Mutations in a minibinder against a DUF1990 domain-containing protein

The target is a DUF1990 domain-containing protein from Micrococcales.

Target sequence: MISTEPGATRWAPTDDSHRRSEVTGSVGRGHDDWERAAAGVLRWAVKTRSGFSVDDDSPVVAGRRTLVTARVAGITVVEPVEVVEVVERSDRVGFSYRTLPGHPVSGEEAFIVHRDGDEVLLTIRSLTRPAPQQPWRALHPVLRVAQRVARRRYLRALVSSRR

Starting binder sequence: MRRRVLSSGIAAVILSWEHDGRLFRLQIVRAETDEGIEYFPAVAVYDRRTRRRQLYELIVDDDGASLEPLDDDAADRDRVLRELFRRLGLRPR

Modelled complex:
Amino acid sequence: MISTEPGATRWAPTDDSHRRSEVTGSVGRGHDDWERAAAGVLRWAVKTRSGFSVDDDSPVVAGRRTLVTARVAGITVVEPVEVVEVVERSDRVGFSYRTLPGHPVSGEEAFIVHRDGDEVLLTIRSLTRPAPQQPWRALHPVLRVAQRVARRRYLRALVSSRR
Amino acid sequence: MRRRVLSSGIAAVILSWEHDGRLFRLQIVRAETDEGIEYFPAVAVYDRRTRRRQLYELIVDDDGASLEPLDDDAADRDRVLRELFRRLGLRPR
């Protein structure tokens, strides 16, 4: 069983069937940045500020199914997902979701806001593989490029625009 | 092992657009080969002025994108690669 383990500080997945990615970036410092990033991450802000939309941006709960819609290059891709785990602690707030049938990619992804002293960080973990059905499986190499670009945008999504 | 394509058709059209008098289409081809059924991304190009048609298999890996002609006319390969970079961000290999 695959897991991005959003509650775990260290992540060392043993699954060999998925491509693994873990990236971290700073999104701010101090209490106000923490409160804003932690609230935003639970409302899908990483996605919605990166060119995606969601059909329900209320705070995530485990088991909720959400349609994430990407608008890329003039096309609309609907990405059904299910929230797997939600973490809300004083220094770590985030969630993971898994892809559902119909999604162009198969796997799990987590968005995690956490603190290191005064610094507020966003960590993104993903485990992905090609969708099982054609024609999506054949498109996967192109989708990997798109995913790499998207992760760069995710890291900027919660950064304060005030400065 | 190189496969031979015996017949092919369009399984899906992903995106169509026009630029500089050319119609481009990113599509998925379903091909019957001597090694079985294969699906692969392809780029079809139609030049409105010359009425020429070209079809390329699109190959994308960690080093970038390249095109392999699927018919006899491959004169515009580099132009099509540049257009894929401009329109889709696919860096040429």

All structures and binding changes described here are computed predictions, not measurements.

Step 1 applies L58E and V60S to the starting binder, the initial template, and is expected to weaken binding greatly. Both residues lie on the binder's fourth strand, where V60 packs against target P141 and L58 grazes target V142. The variant has no reliable placement on the target. Charged and polar side chains probably suit this nonpolar helical surface poorly, although the two effects cannot be separated.

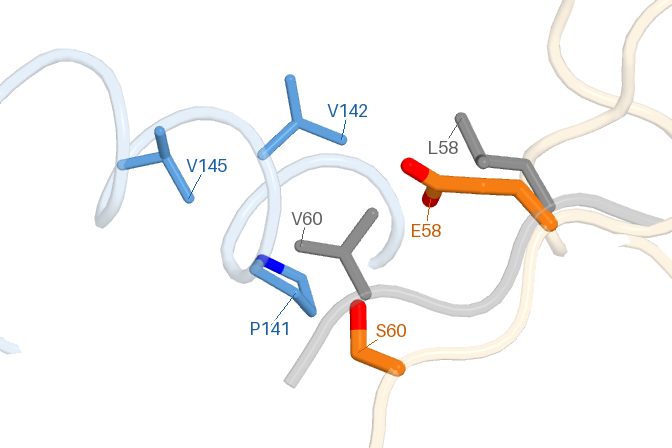
L58E and V60S laid onto the earlier pose near target P141, V142 and V145, with old side chains gray, new ones orange and target residues blue. These views use one predicted model apiece and draw its polar contacts as dashes; the text follows the consensus of the predictions, so the two can differ.

In step 2, the Y39F and F40Y variant has a much looser predicted grip than the template. On the binder's third strand, Y39 rests against target Q134 and F40 only brushes target A138. The mutations in effect move a hydroxyl from one ring to the next, and the docking becomes uncertain. Either the lost polar group or the added one could be responsible.

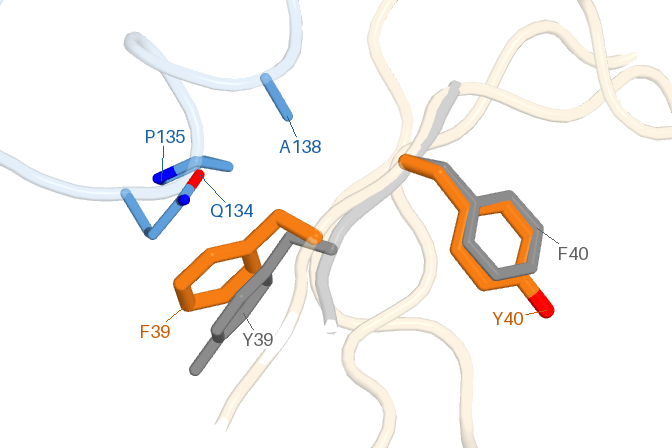
Y39F and F40Y laid onto the earlier pose, with target Q134, P135 and A138.

Step 3 gives the binder I28W and D73S, making it a far weaker predicted hit. Binder I28, on the second strand, meets target P135 and L139, whereas binder D73 lies in a loop without lasting target contact. No dependable complex emerges. Tryptophan may be too large for the space at position 28, but it is not tested alone.

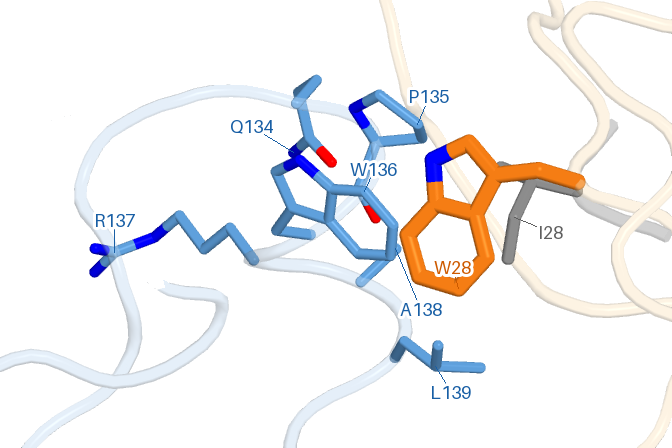
I28W laid onto the earlier pose, with target residues Q134 through L139.

Following A12F in step 4, predicted binding is reduced. The methyl group of binder A12, on the first strand, sits against target P135, and with phenylalanine the binding mode is no longer well defined. A rigid ring may be hard to accommodate there in this template.

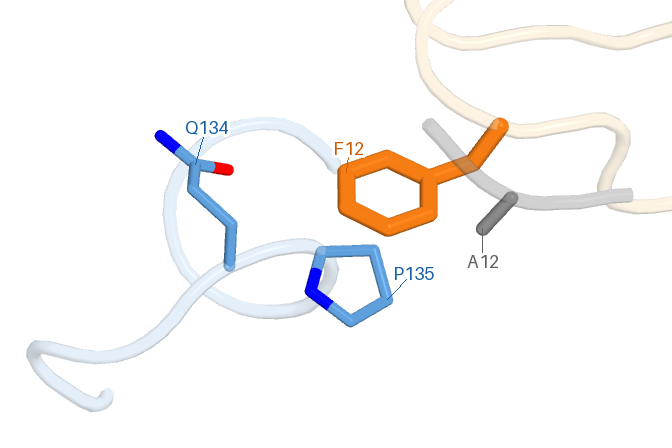
A12F with target Q134 and P135.

Step 5 combines A12V with R87E, which seems to hurt predicted binding severely. Besides the A12 contact with target P135, this affects R87 on the binder's helix, which lies against target A73 and hydrogen-bonds to its backbone. Valine adds branching close to the strand, and glutamate cannot donate that bond. The variant finds no convincing position, leaving the cause unresolved.

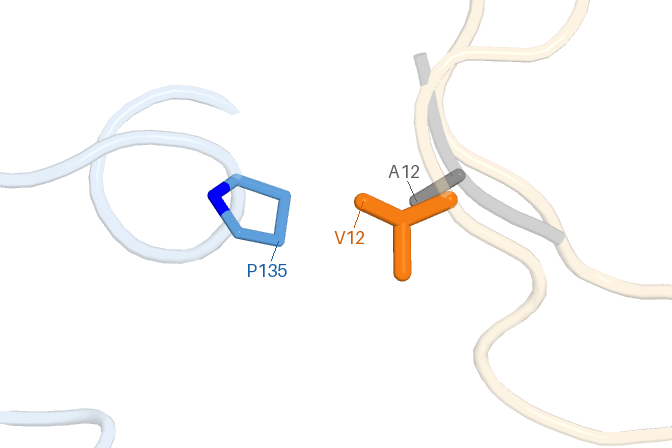
A12V with target P135.

If the binder is given V60D and L88D, as in step 6, it is predicted to bind far worse. Binder V60 again gives up its nonpolar side chain beside target P141, while L88, on the binder's helix, has no persistent target contact. The complex is poorly determined. Aspartate may be costly next to the proline, or it may destabilize the binder's own helix.

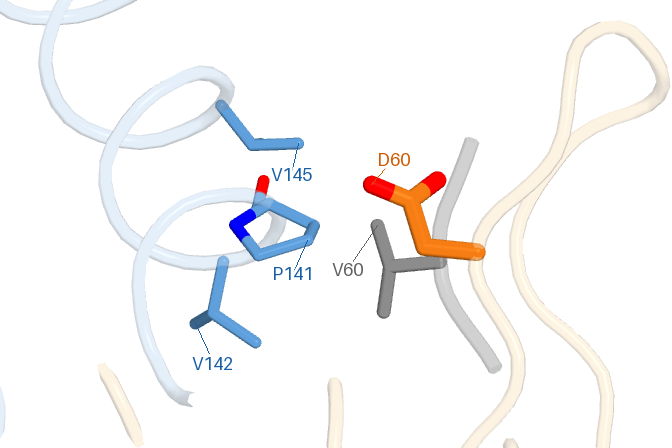
V60D laid onto the earlier pose, with target P141, V142 and V145.

Step 7 introduces Y39Q alone and is expected to weaken binding sharply. Glutamine keeps hydrogen-bonding capacity but lacks the ring that lies against target Q134, and the binder no longer docks consistently. This isolates position 39 as sensitive and suggests that polarity cannot stand in for tyrosine's broad, flat surface.

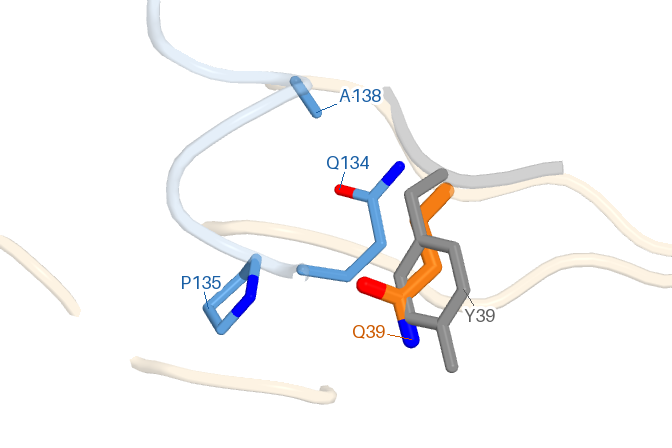
Y39Q laid onto the earlier pose, with target Q134, P135 and A138.

The I28L and P41L variant of step 8 has a looser modelled grip. In the template, binder I28 contacts target P135 and L139, and P41, on the third strand, skims target A138. The variant's placement is uncertain. Both replacements remain nonpolar, so a change in side-chain shape or the loss of proline's backbone constraint is a plausible cause.

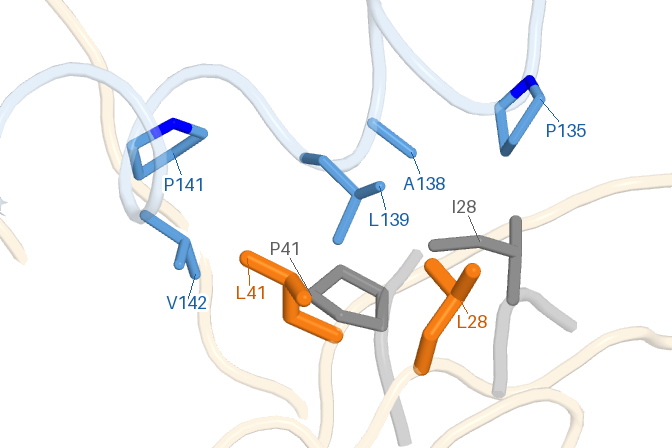
I28L and P41L with target P135, A138, L139, P141 and V142.

With Y39G and L88F in step 9, the binder is a much weaker predicted hit. Glycine removes the side chain that meets target Q134, and phenylalanine enlarges a binder helix position that makes no regular target contact. No trustworthy arrangement results. The loss of Y39 could suffice, given step 7, so little can be concluded about L88F.

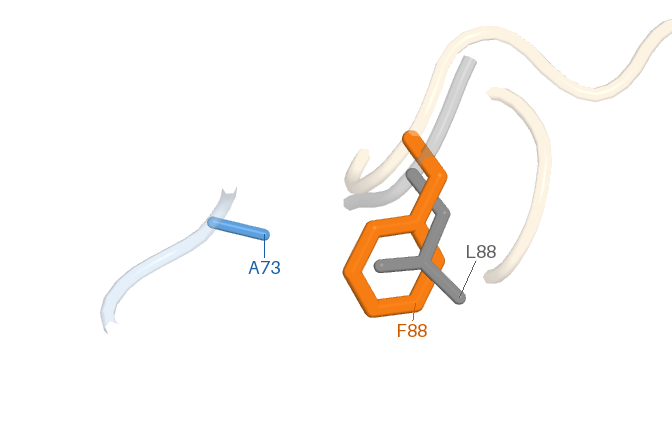
L88F laid onto the earlier pose, with target A73.

Following L15G and R25E in step 10, predicted binding is enhanced. On the binder's first strand, the packing of L15 against target I75 dwindles to a faint touch with glycine. Position 25, on the second strand, has no stable target contact before or after, and binder A12 loosens from target P135. These contacts do not explain the gain, and neither mutation can be credited alone. Both enter the template.

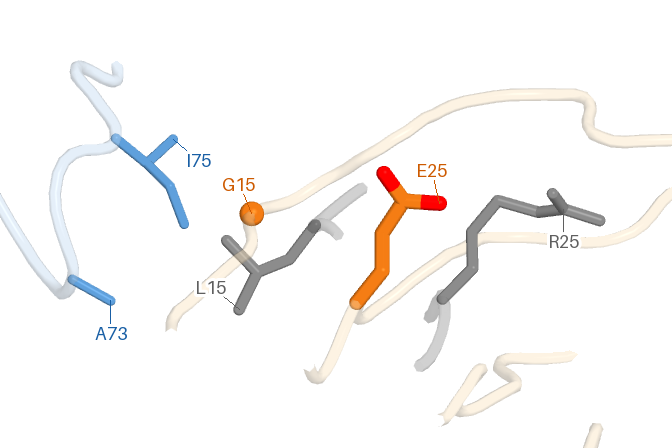
L15G and R25E with target A73 and I75.

Step 11 pairs A12M with I28V, which seems to help predicted binding. Binder A12 now barely reaches target P135, whereas methionine packs against both P135 and W136. The smaller V28 preserves the contacts with target P135 and L139. Methionine's flexible, unbranched chain may fit where phenylalanine and valine did not, although the template and accompanying mutations differ. Both mutations are carried forward, with no way to divide the credit.

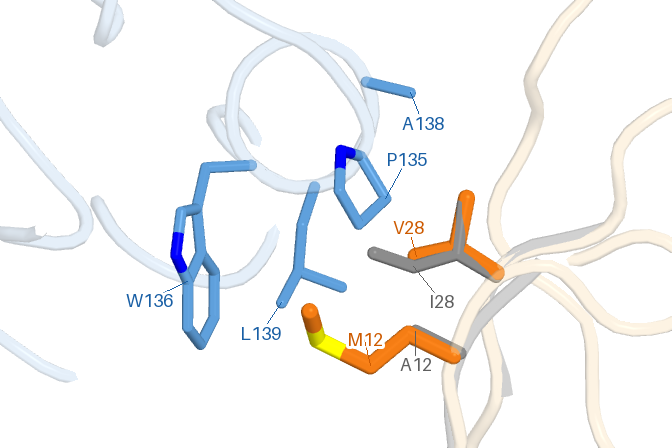
A12M and I28V with target P135, W136, A138 and L139.

Given A11Y in step 12, the binder is predicted to bind better. Alanine at this first-strand position scarcely meets target P135, while tyrosine lies against both Q134 and P135. Aromatic rings commonly pack well on proline, which may account for the gain. Elsewhere, binder I14 gains contact with target P135, binder P41 with target A138, and binder L90 with target V142, while binder M12 and I14 leave target W136. Y11 joins the template.

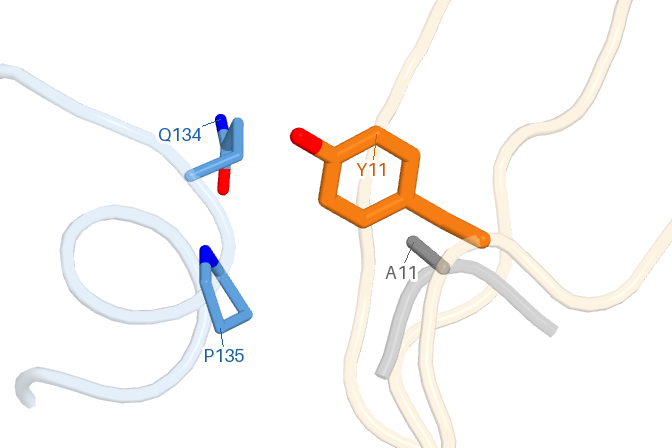
A11Y with target Q134 and P135.

Step 13 introduces Y56F and R87E and is expected to leave binding essentially unchanged. Binder position 56, on the fourth strand, makes no sustained target contact with either ring. Binder E87 still packs against target A73 but loses the backbone hydrogen bond, which therefore appears dispensable in this background. The template stays as it is.

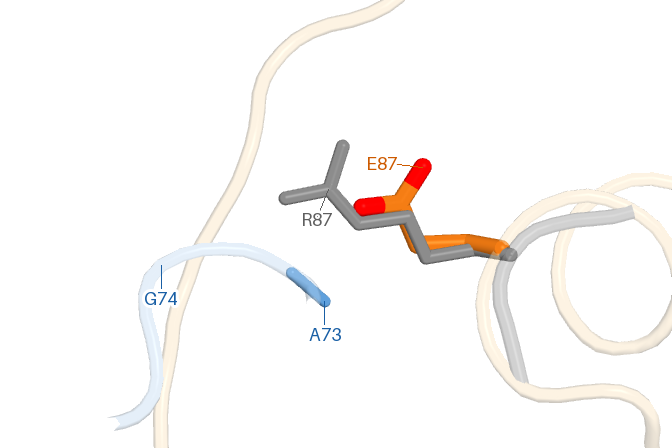
R87E with target A73 and G74.

The G15Y and Y39S variant of step 14 has a far looser predicted grip. Tyrosine adds bulk where binder G15 only just meets target I75, and serine removes the ring beside target Q134. The binder has no credible docked position. The result agrees with the earlier replacements of Y39, though crowding at position 15 may contribute.

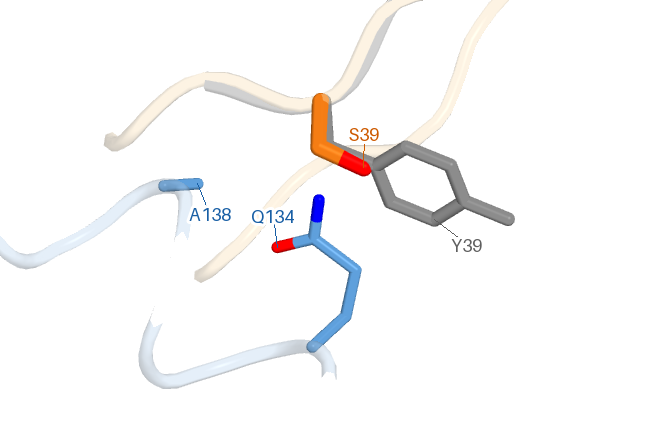
Y39S laid onto the earlier pose, with target Q134 and A138.

Step 15 restores two starting residues through Y11A and E25R, giving a weaker predicted hit. Binder A11 loses target Q134 and retains only a marginal contact with P135, while R25, like E25, has no consistent target partner. Binder M12 regains target W136 and binder Y39 reaches target P135, but the binder's I14, P41 and R87 lose their packing on target P135, A138 and A73, respectively. This largely reverses step 12 and supports the value of Y11, without excluding an effect of position 25.

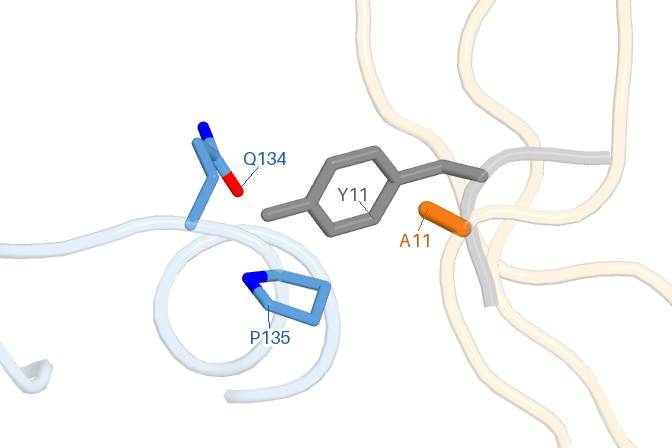
Y11A with target Q134 and P135.

Following L88M in step 16, predicted binding is about the same. On the binder's helix, L88 now brushes target A73, I75 and V145, while methionine brushes V142 and V145. One set of weak nonpolar contacts replaces another, which probably explains the similar outcome, and the template keeps leucine.

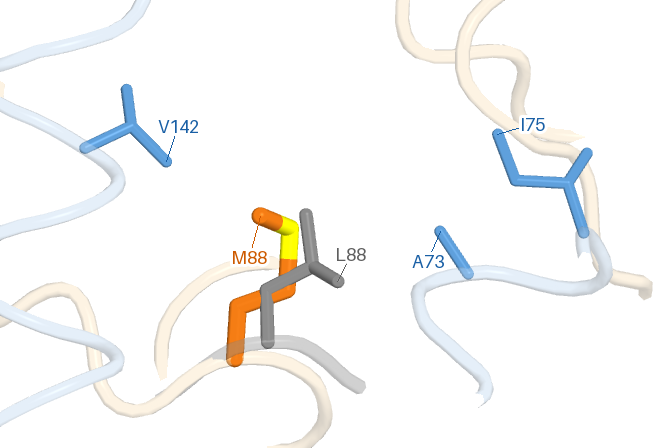
L88M with target A73, I75 and V142.

The best design is the template from step 12, carrying A11Y, A12M, L15G, R25E and I28V. It is predicted to bind far better than the starting binder, and its interface is modelled with confidence.

Final binder sequence: MRRRVLSSGIYMVIGSWEHDGRLFELQVVRAETDEGIEYFPAVAVYDRRTRRRQLYELIVDDDGASLEPLDDDAADRDRVLRELFRRLGLRPR

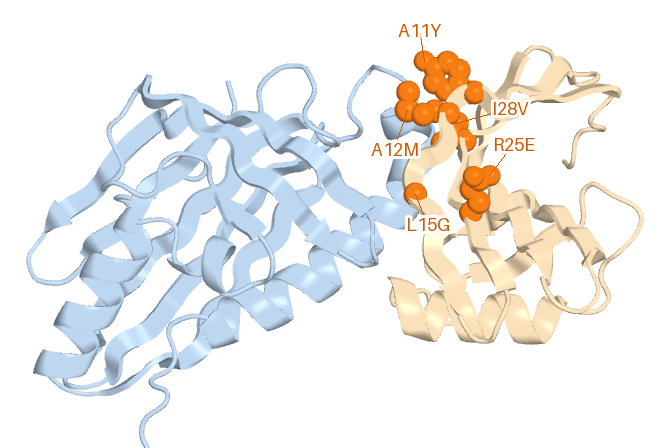
The final complex, with the target pale blue, the binder pale orange and side chains that differ from the start shown as orange spheres.

The predictions favor a largely nonpolar binder surface covering target Q134 and the helical stretch from P135 to V145. Tyrosines at binder positions 11 and 39 meet Q134 and have the clearest support from single mutations. Binder Y11 also covers target P135, together with the flexible M12 and the branched aliphatic residues I14 and V28, the latter two extending to target L139. Further along the target helix, binder P41 meets A138, V60 meets P141, and L90 meets V142 and V145. Binder loop residue D62 forms a salt bridge with target R144, in place of target R19 at the start, although its contribution is untested. Binder R87 contacts target A73, but its hydrogen bond appears optional, and position 88 accepts leucine or methionine.

The predictions argue against replacing Y39, even with phenylalanine in the pair tested, and against phenylalanine at binder position 12 or a return to alanine at 11. Less firmly, because the evidence comes from paired mutations, they disfavor valine at 12, tryptophan or leucine at 28, leucine at 41, and polar or acidic side chains at 58 and 60.